The target was a DUF3883 domain-containing protein from Flavobacteriales.

Target sequence: MGILRKLTKGIQAFSNEVNKPSSFEKGEEFENYVREYLFPIEEYDLVHKTHDYHSNNGDYVESSLKPDFKFRDKKTKKEFYVEVKWRKGYYNRQHKVEWCNGQQLRRYKAIDKKEDKVFIVLGFGDKPARPEEIILFPMSSCNYTGLYDSFLDNYSFYVDKPVFSSYLWKLK

Starting nanobody (VHH), numbered sequentially along the chain: EVQLVESGGGLVQPGRSLTLSCAASGFLRAFPYVGWYRQAPGKQRELVAAIKRGRANYADSVKGRFTISRDNAKNSIYLQMNSLRPEDTALYYCAARRGNEKSFYWGQGTQVTVSS

Predicted structure:
């Protein structure tokens, strides 16, 4: 049942990917990794997922202003957001990894303060389905669009474990 | 868990080149921090070269002469050492660390001796 549906979506996604930039493809693949492996259905309910396409529908515009995922932790019943970024690669001239723009930073900080906790997941490597490094940090600990290695090192996470509830809610 | 095994050390004359290899028994992909360290007799172990998030970093004493690389498909880490000098003589260790850990996994080391 789920296997046939995944195969059908895989075929459709492949057809659509022929017409998309490779950075967009890798972003979608990494979002799938995050949902399937880091925040699995066994531990987290998916409350909402933001769609990444253009629409005249007001609901889609509002959803696109929010982080990629909203989850509910089955153990604590707490809801939270996760924004997912696949490494857009390179350090800038100031030796920082740029992960968002200023408008996104301000928006995520506001949601974190006024609505629900926001966590950021950055993925690094060559293949999004097999990341070489995962960086997981709370939005409350980040004030910059560009991140130095010292910041990233503090929030480096496993690539072969899900995010357990106890780890997530102790993260500062 | 990973086991690391170095190879390629030996006795070489100054100015010559040597390539060190490090074979990992586990999934090297799961170790975003890899590096080469060295320890000369009576000295502290020091960093030679490391790869972190696709970026190589080198000790000042080896910049321009040494090149670190990794091949996740072959579960291998390499150190190309050019223009070797007597002060490069040391036991060379391969190291790898998971992102959410403070401790490195270490190999047993391979001896490099640069002498006339």
């Amino acid at each position: 049942m789920g296997i046939l549906r995944k195969l059908t979506k895989g075929i459709q996604a492949f057809s659509n990917e022929v017409n998309k930039p490779s950075s967009f493809e890798k972003g979608e693949e990494f979002e799938n990794y995050v949902r399937e492996y880091l925040f699995p259905i066994e531990e987290y309910d998916l409350v909402h997922k933001t769609h990444d396409y253009h629409s005249n529908n007001g609901d889609y515009v509002e959803s696109s202003l929010k982080p990629d995922f909203k989850f509910r932790d089955k153990k604590t019943k707490k809801e939270f957001y996760v924004e997912v970024k696949w490494r857009k690669g390179y350090y800038n001239r100031q030796h920082k990894v740029e992960w968002c723009n200023g408008q996104q930073l301000r928006r995520y900080k506001a949601i974190d303060k006024k609505e629900d906790k926001v966590f950021i997941v950055l993925g690094f490597g060559d293949k999004p389905a097999r990341p070489e490094e995962i960086i997981l940090f709370p939005m409350s600990s980040c004030n910059y669009t560009g991140l130095y290695d010292s910041f990233l090192d503090n929030y480096s996470f496993y690539v072969d474990k899900p995010v357990f509830s106890s780890y997530l809610w102790k993260l500062k | 868990e990973v086991q690391l095994v170095e190879s390629g050390g030996g006795l070489v004359q100054p100015g010559r080149s040597l390539t060190l290899s490090c074979a990992a028994s586990g999934f090297l992909r799961a170790f975003p921090y890899v590096g080469w360290y060295r320890q000369a007799p009576g000295k502290q172990r020091e960093l030679v070269a490391a790869i972190k998030r696709g970026r190589a970093n080198y000790a000042d004493s080896v910049k321009g002469r040494f090149t670190i690389s990794r091949d996740n498909a072959k579960n291998s880490i390499y150190l190309q050492m050019n223009s070797l000098r007597p002060e490069d003589t040391a036991l060379y260790y391969c190291a790898a660390r998971r992102g959410n850990e403070k401790s490195f996994y270490w190999g047993q080391g391979t001896q490099v001796t640069v002498s006339s």

All structures and binding outcomes described here were predicted computationally, not measured.

## Design 1

The CDR3 mutation R98Y left computed binding about the same. Binder Arg98 had rested against target Tyr158 and formed a salt bridge with target Asp160. Tyrosine kept both partners, with a hydrogen bond replacing the salt bridge, which suggests that a positive charge was not essential here. The starting nanobody remained the parent sequence.

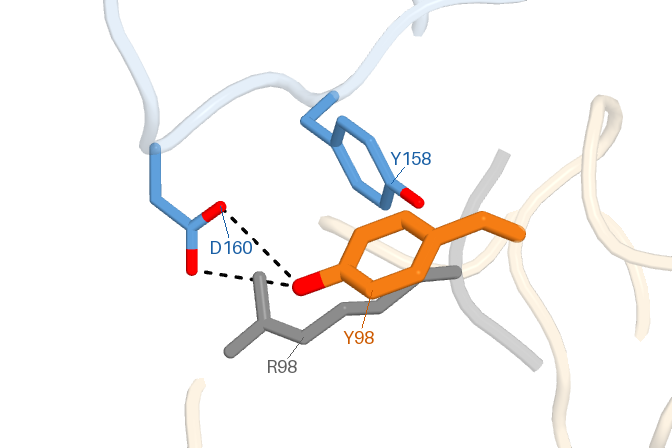
R98Y is shown with the old side chain in gray, the new one in orange, and target Tyr158 and Asp160 in blue. In every panel, a dashed line is a polar contact in that particular model; the text goes by what most predictions agree on, which may be fewer bonds.

## Design 2

With R29Y in CDR1, the nanobody was predicted to bind more tightly. Binder Arg29 had only grazed target Arg130, Pro131, Glu132 and Val159, whereas the tyrosine settled against Arg130. An aromatic ring can lie along an arginine side chain without the repulsion between two positive charges, which may explain the gain. In CDR2, binder Arg53 also gained packing against target Tyr90 and Tyr91 while losing it against Glu133. R29Y was carried forward.

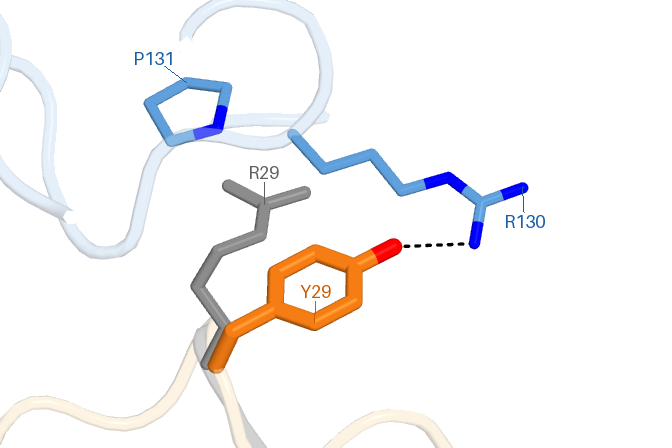
R29Y is shown beside target Arg130 and Pro131, with the old binder superimposed on the new pose.

## Design 3

Y29A came out behind the new parent sequence in the prediction. Reducing the ring to a methyl group removed the packing against target Arg130 and left only glancing contact with target Glu132 and Val159. The nanobody shifted, and its Lys52 lost a salt bridge to target Asp149. Binder Tyr33 gained hydrogen bonds to target Glu133 and Ser156, but these apparently did not compensate. Tyr29 was retained.

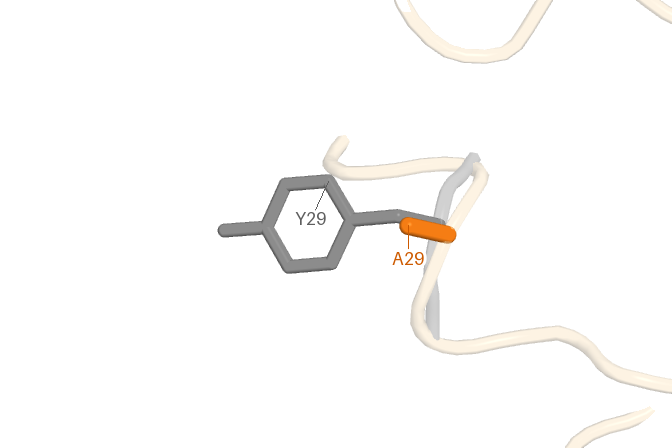
Y29A is shown with the old binder overlaid on the new pose and no target residue near enough to draw.

## Design 4

Computed binding went down with Y29I. Isoleucine lay against target Phe14 and Glu132 instead of Arg130, and binder Arg55 lost its contact with target Tyr91. Hydrophobic bulk alone therefore seemed insufficient, perhaps because a branched side chain lacks the flat face that tyrosine offered to Arg130. The mutation was not kept.

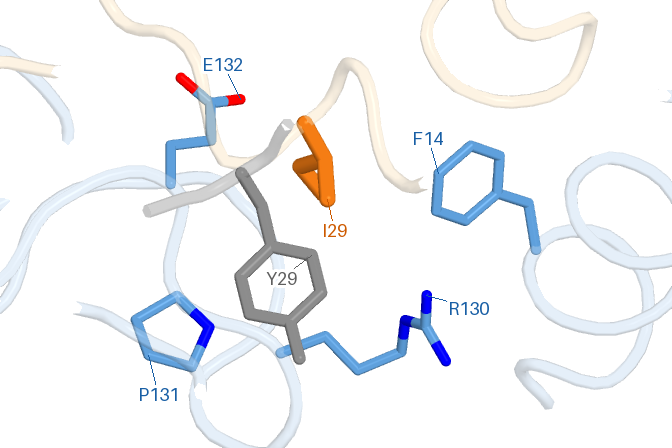
Y29I is shown among target Phe14, Arg130, Pro131 and Glu132.

## Design 5

Together, P32V in CDR1 and G54D in CDR2 came out ahead in the prediction. Binder Pro32 had touched target Glu132 and Glu133, and valine kept only the latter contact. Binder Gly54 had no consistent partner, whereas aspartate hydrogen-bonded to the backbone of target Tyr90 and Tyr91 and packed against Tyr90. Nearby, binder Arg55 lost a hydrogen bond to target His95.

A short side chain ending in a carboxylate is well suited to accepting hydrogen bonds from the backbone of an exposed loop. That is a plausible source of the gain, although this design did not separate the two mutations. Both entered the parent sequence.

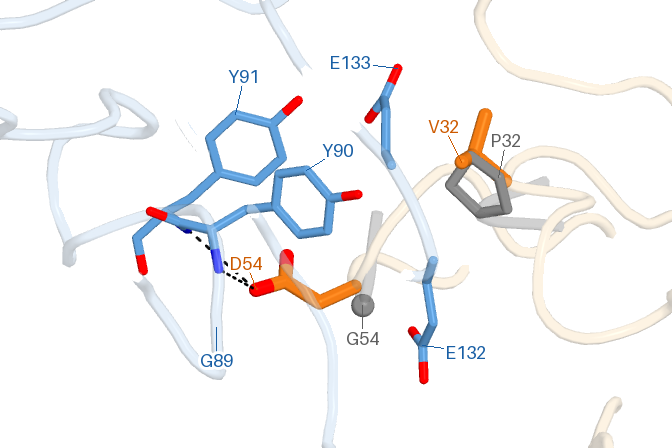
P32V and G54D are shown with target Gly89, Tyr90, Tyr91, Glu132 and Glu133.

## Design 6

The CDR2 variant R53K was predicted to bind far more weakly. Binder Arg53 had formed salt bridges with target Glu133, Asp149 and Asp153 while packing against target Tyr90, Tyr91 and Leu152. With lysine, the nanobody could not be placed reliably on the target. Because the charge was conserved, the loss probably reflected geometry: the broad guanidinium group of arginine can engage several carboxylates more readily than the single amino group of lysine. Arg53 was retained.

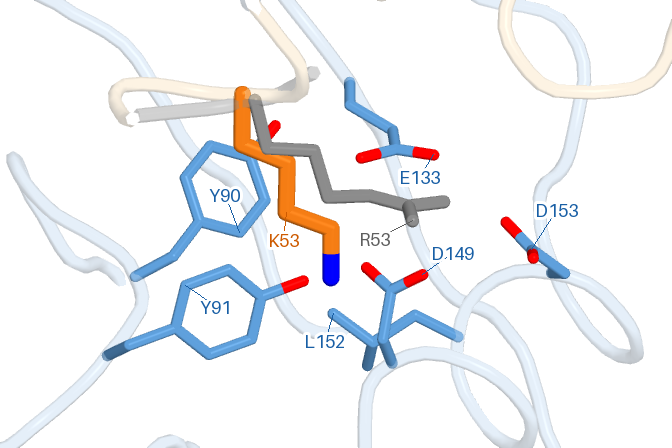
R53K is overlaid on the parent pose, with target Tyr90, Tyr91, Glu133, Asp149, Leu152 and Asp153.

## Design 7

D54V lowered computed binding. Valine sat against target Tyr90 and Tyr91, but its nonpolar side chain could not reproduce the hydrogen bonds that binder Asp54 had made to their backbone. The nanobody moved, breaking the salt bridge from its Lys52 to target Asp149 and the contact between its Asn100 and target Ser156. Polar anchoring to this target loop thus appeared more useful than packing alone, and the aspartate stayed.

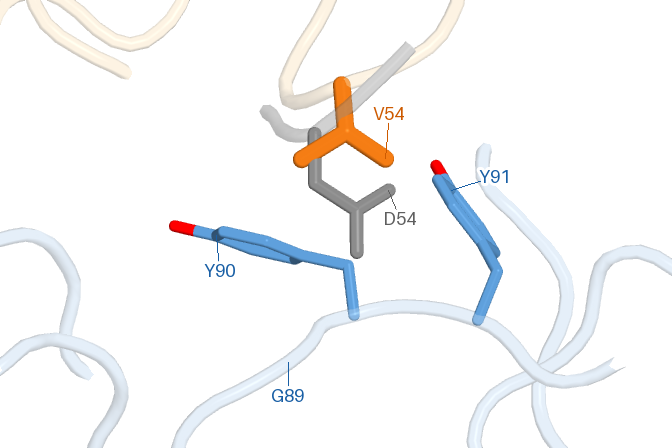
D54V is shown next to target Gly89, Tyr90 and Tyr91.

## Design 8

R53M fell far behind the parent sequence in the prediction and was discarded. No dependable binding orientation emerged. Methionine is long and flexible, like the hydrocarbon stem of arginine, but it is uncharged and presumably left target Glu133, Asp149 and Asp153 without their shared partner.

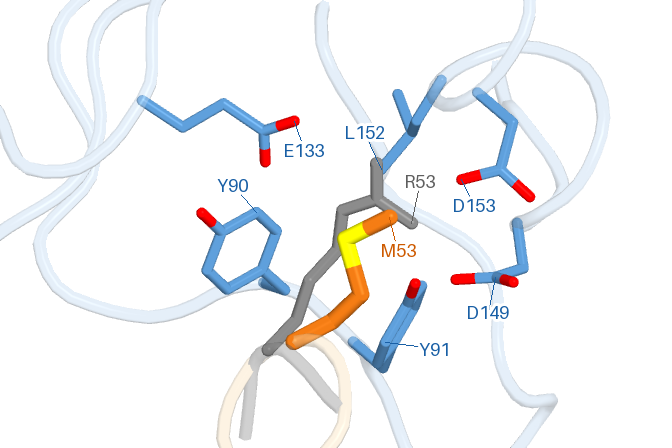
R53M is superimposed on the parent pose beside target Tyr90, Tyr91, Glu133, Asp149, Leu152 and Asp153.

## Design 9

With R53I, computed binding dropped sharply. The modelled complex was too uncertain for new contacts to be assigned. Although binder Arg53 had leaned on the target's Tyr90, Tyr91 and Leu152, a short, branched hydrocarbon could offer nothing to the neighbouring acidic residues, which probably accounted for the loss. The parent sequence was unchanged.

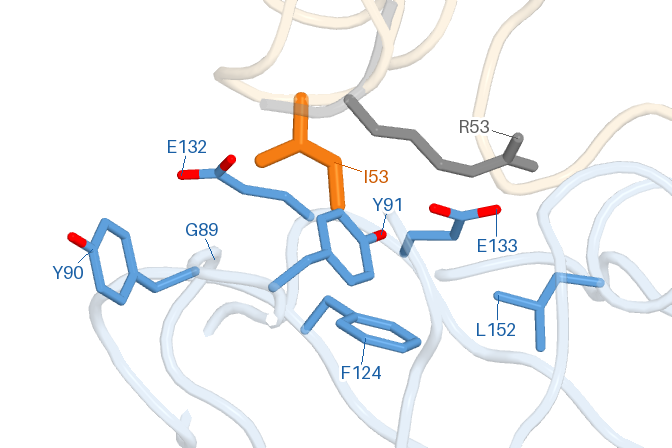
R53I is shown with target Gly89, Tyr90, Tyr91, Phe124, Glu132, Glu133 and Leu152.

## Design 10

The Y29V variant was predicted to bind more weakly. Binder Tyr29 had lain against target Arg130 and Glu132, but valine made no lasting contact, possibly for lack of the ring's broad surface. In the altered pose, binder Leu28 engaged target Glu132 and binder Phe31 met target Lys88. Meanwhile, binder Val32 parted from target Glu133, and binder Lys52 lost its salt bridge with target Asp149. The mutation was dropped.

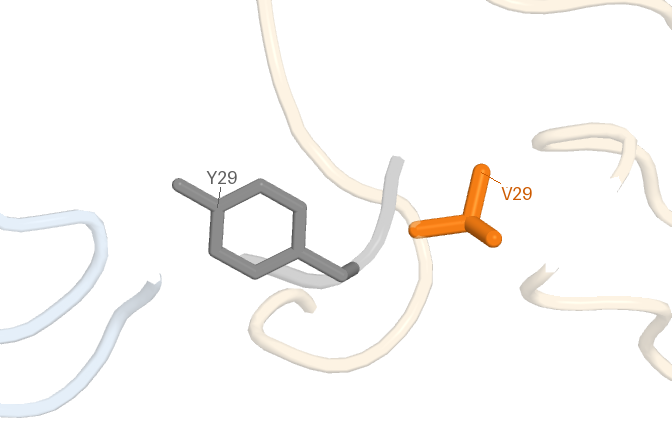
Y29V is shown with the old binder laid over the new pose and no target residue within drawing range.

## Design 11

Y29M sent computed binding down steeply and was not adopted. Despite its length, methionine found no stable partner in place of the tyrosine's contacts with target Arg130 and Glu132. The pose changed, and binder Lys52 again separated from target Asp149. This was consistent with a preference for a ring at binder position 29, although the contacts did not explain why methionine fared worse than the smaller substitutes.

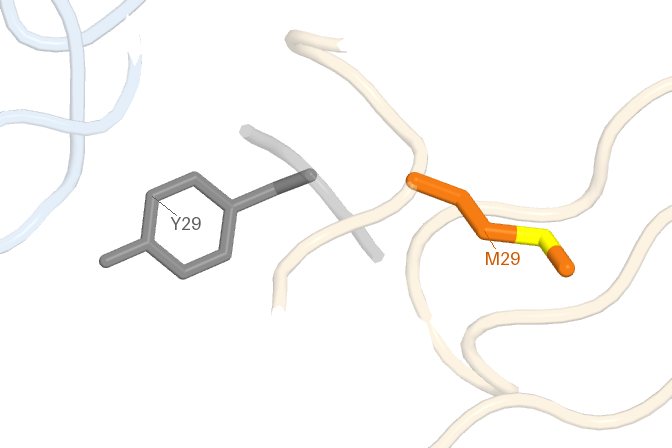
Y29M is shown with the old binder aligned to the new pose and no target residue close enough to include.

## Design 12

A design combining Y29E and R53K came out far behind in the prediction. It had no well-defined placement, so neither the packing of binder Tyr29 nor the salt bridges of binder Arg53 had an identifiable replacement. R53K alone had already caused a large loss, and the effect of the glutamate could therefore not be judged. Neither mutation was kept.

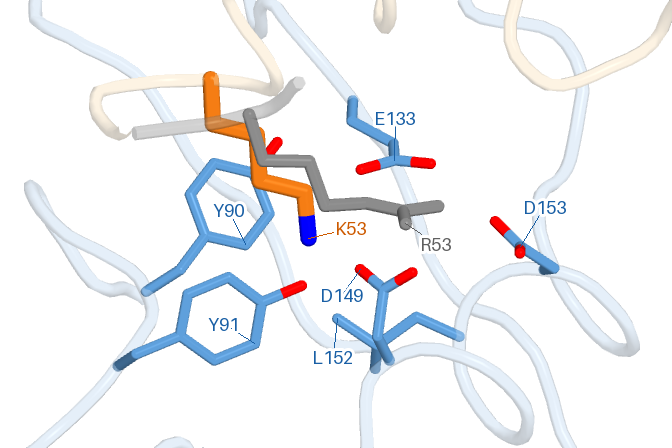
The R53K mutation of this pair is overlaid on the parent pose, with target Tyr90, Tyr91, Glu133, Asp149, Leu152 and Asp153.

## Design 13

Much weaker binding was predicted for R53S, and the nanobody's position on the target became uncertain. Serine can form hydrogen bonds, but it is neutral and was probably too short to span target Glu133, Asp149 and Asp153 as arginine had. The parent sequence kept Arg53.

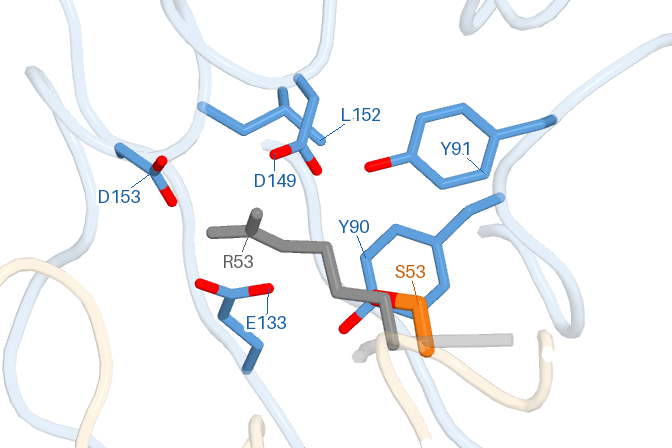
R53S is placed on the parent pose among target Tyr90, Tyr91, Glu133, Asp149, Leu152 and Asp153.

## Design 14

When V32L and R53L were introduced together, computed binding went far down. Binder Val32 and Arg53 had both contacted target Glu133, but no reliable arrangement was obtained for the two leucines. Removal of the arginine's salt bridges was a likely cause, given the single mutations at that position, while the contribution of V32L remained unknown. Both were discarded.

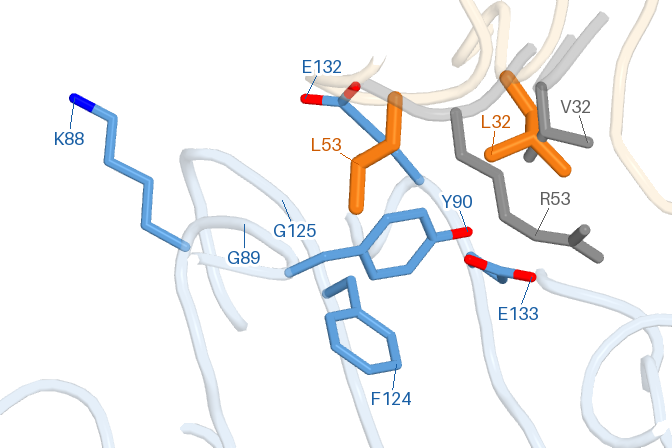
V32L and R53L are shown with target Lys88, Gly89, Tyr90, Phe124, Gly125, Glu132 and Glu133.

## Design 15

The nanobody carrying R55Y in CDR2 and R97W in CDR3 was predicted to bind far more weakly. Binder Arg55 had packed against target Tyr91 and His95 and hydrogen-bonded to the backbone of target Asn92, whereas tyrosine retained only the His95 contact. Binder Arg97 had just brushed target Asp153, and tryptophan made no persistent contact.

The nanobody also shifted. Its Arg98 gained packing against target Tyr158, but its Asn100 lost a backbone hydrogen bond to target Ser156 and packing against Ser156 and Phe157. Either bulky ring, or the removal of two positive charges near an acidic surface, could have been responsible. Neither mutation was carried forward.

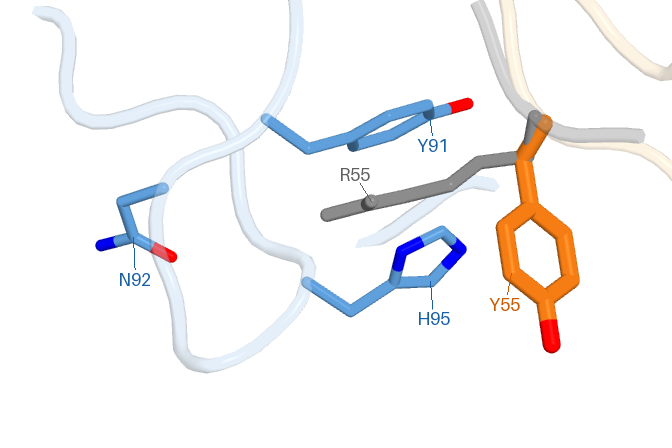
R55Y is shown beside target Tyr91, Asn92 and His95.

## Design 16

In the prediction, R53W came out far behind, with no trustworthy binding geometry. Tryptophan has a flat surface and a hydrogen-bond donor, as arginine does, but it is neutral and bulkier. It presumably could not replace the salt bridges to the target's acidic cluster, even with target Tyr90 and Tyr91 nearby as possible aromatic partners. The parent sequence stood.

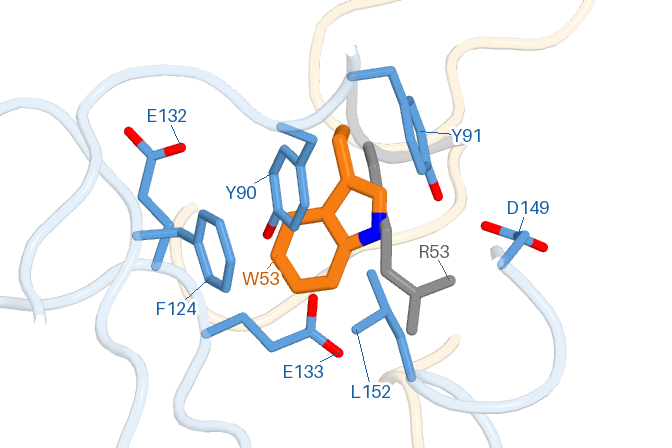
R53W is overlaid on the parent pose, with target Tyr90, Tyr91, Phe124, Glu132, Glu133, Asp149 and Leu152.

## Design 17

Computed binding went up with the CDR1 mutation Y33N. Binder Tyr33 had hydrogen-bonded to target Glu133 and Asp153 in the starting nanobody, but it had no regular target contact in the parent sequence, and neither did the asparagine. Binder Arg55, however, regained its hydrogen bond to target His95. Direct contacts at the mutated position did not explain the gain, though the smaller side chain may have let CDR2 settle differently. Y33N was kept.

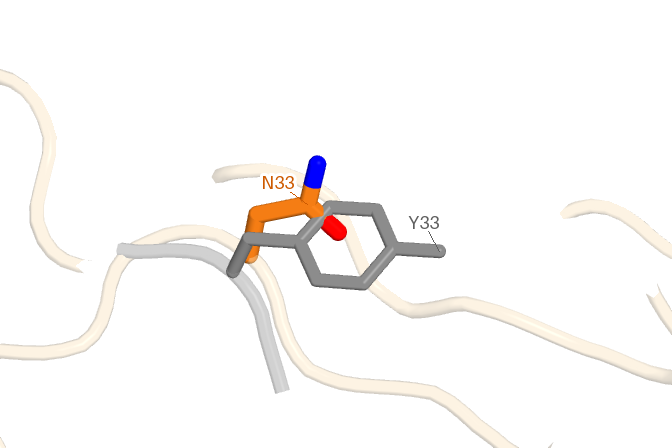
Y33N is shown without target residues, none being near enough to draw.

## Final sequence and target preferences

Design 17, carrying R29Y, P32V, Y33N and G54D, was the best overall. It was predicted to bind far more tightly than the starting nanobody, and its interface was modelled with confidence.

Final sequence: EVQLVESGGGLVQPGRSLTLSCAASGFLYAFVNVGWYRQAPGKQRELVAAIKRDRANYADSVKGRFTISRDNAKNSIYLQMNSLRPEDTALYYCAARRGNEKSFYWGQGTQVTVSS

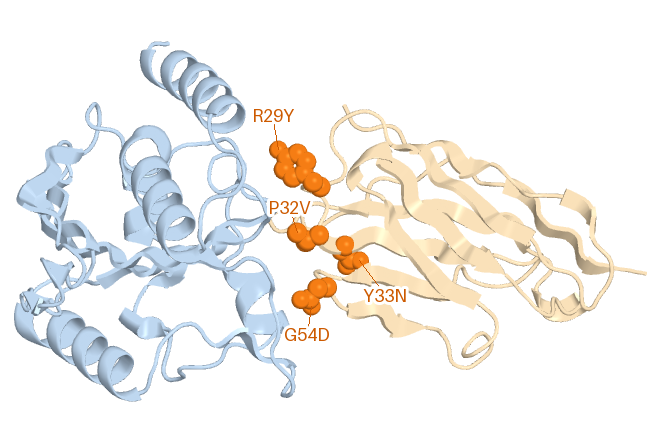
The final complex is shown with the target in pale blue, the binder in pale orange, and side chains that differ from the start as orange spheres.

Above all, the predictions favored arginine at binder position 53, where it bridged target Glu133, Asp149 and Asp153 and packed against Tyr90, Tyr91 and Leu152. Its CDR2 neighbours extended this centre. Binder Lys52 paired with the same two aspartates, binder Asp54 supplied a hydrogen-bond acceptor for the backbone of target Tyr90, and binder Arg55 reached target Tyr91 and His95.

In CDR1, the predictions favored tyrosine at position 29, lying against target Arg130, Pro131 and Glu132, and asparagine over tyrosine at position 33. Binder Val32 contacted target Glu133, although its own benefit was never isolated. In CDR3, the backbones of Gly99 and Asn100 hydrogen-bonded to target Ser156, and Asn100 packed along target Ser156 to Tyr158. Binder position 98 tolerated either arginine or tyrosine.

The predictions argued against every tested replacement of binder Arg53, even lysine. They also disfavored alanine, valine, isoleucine or methionine at binder position 29, valine at position 54, and the paired exchange of binder Arg55 and Arg97 for aromatic residues.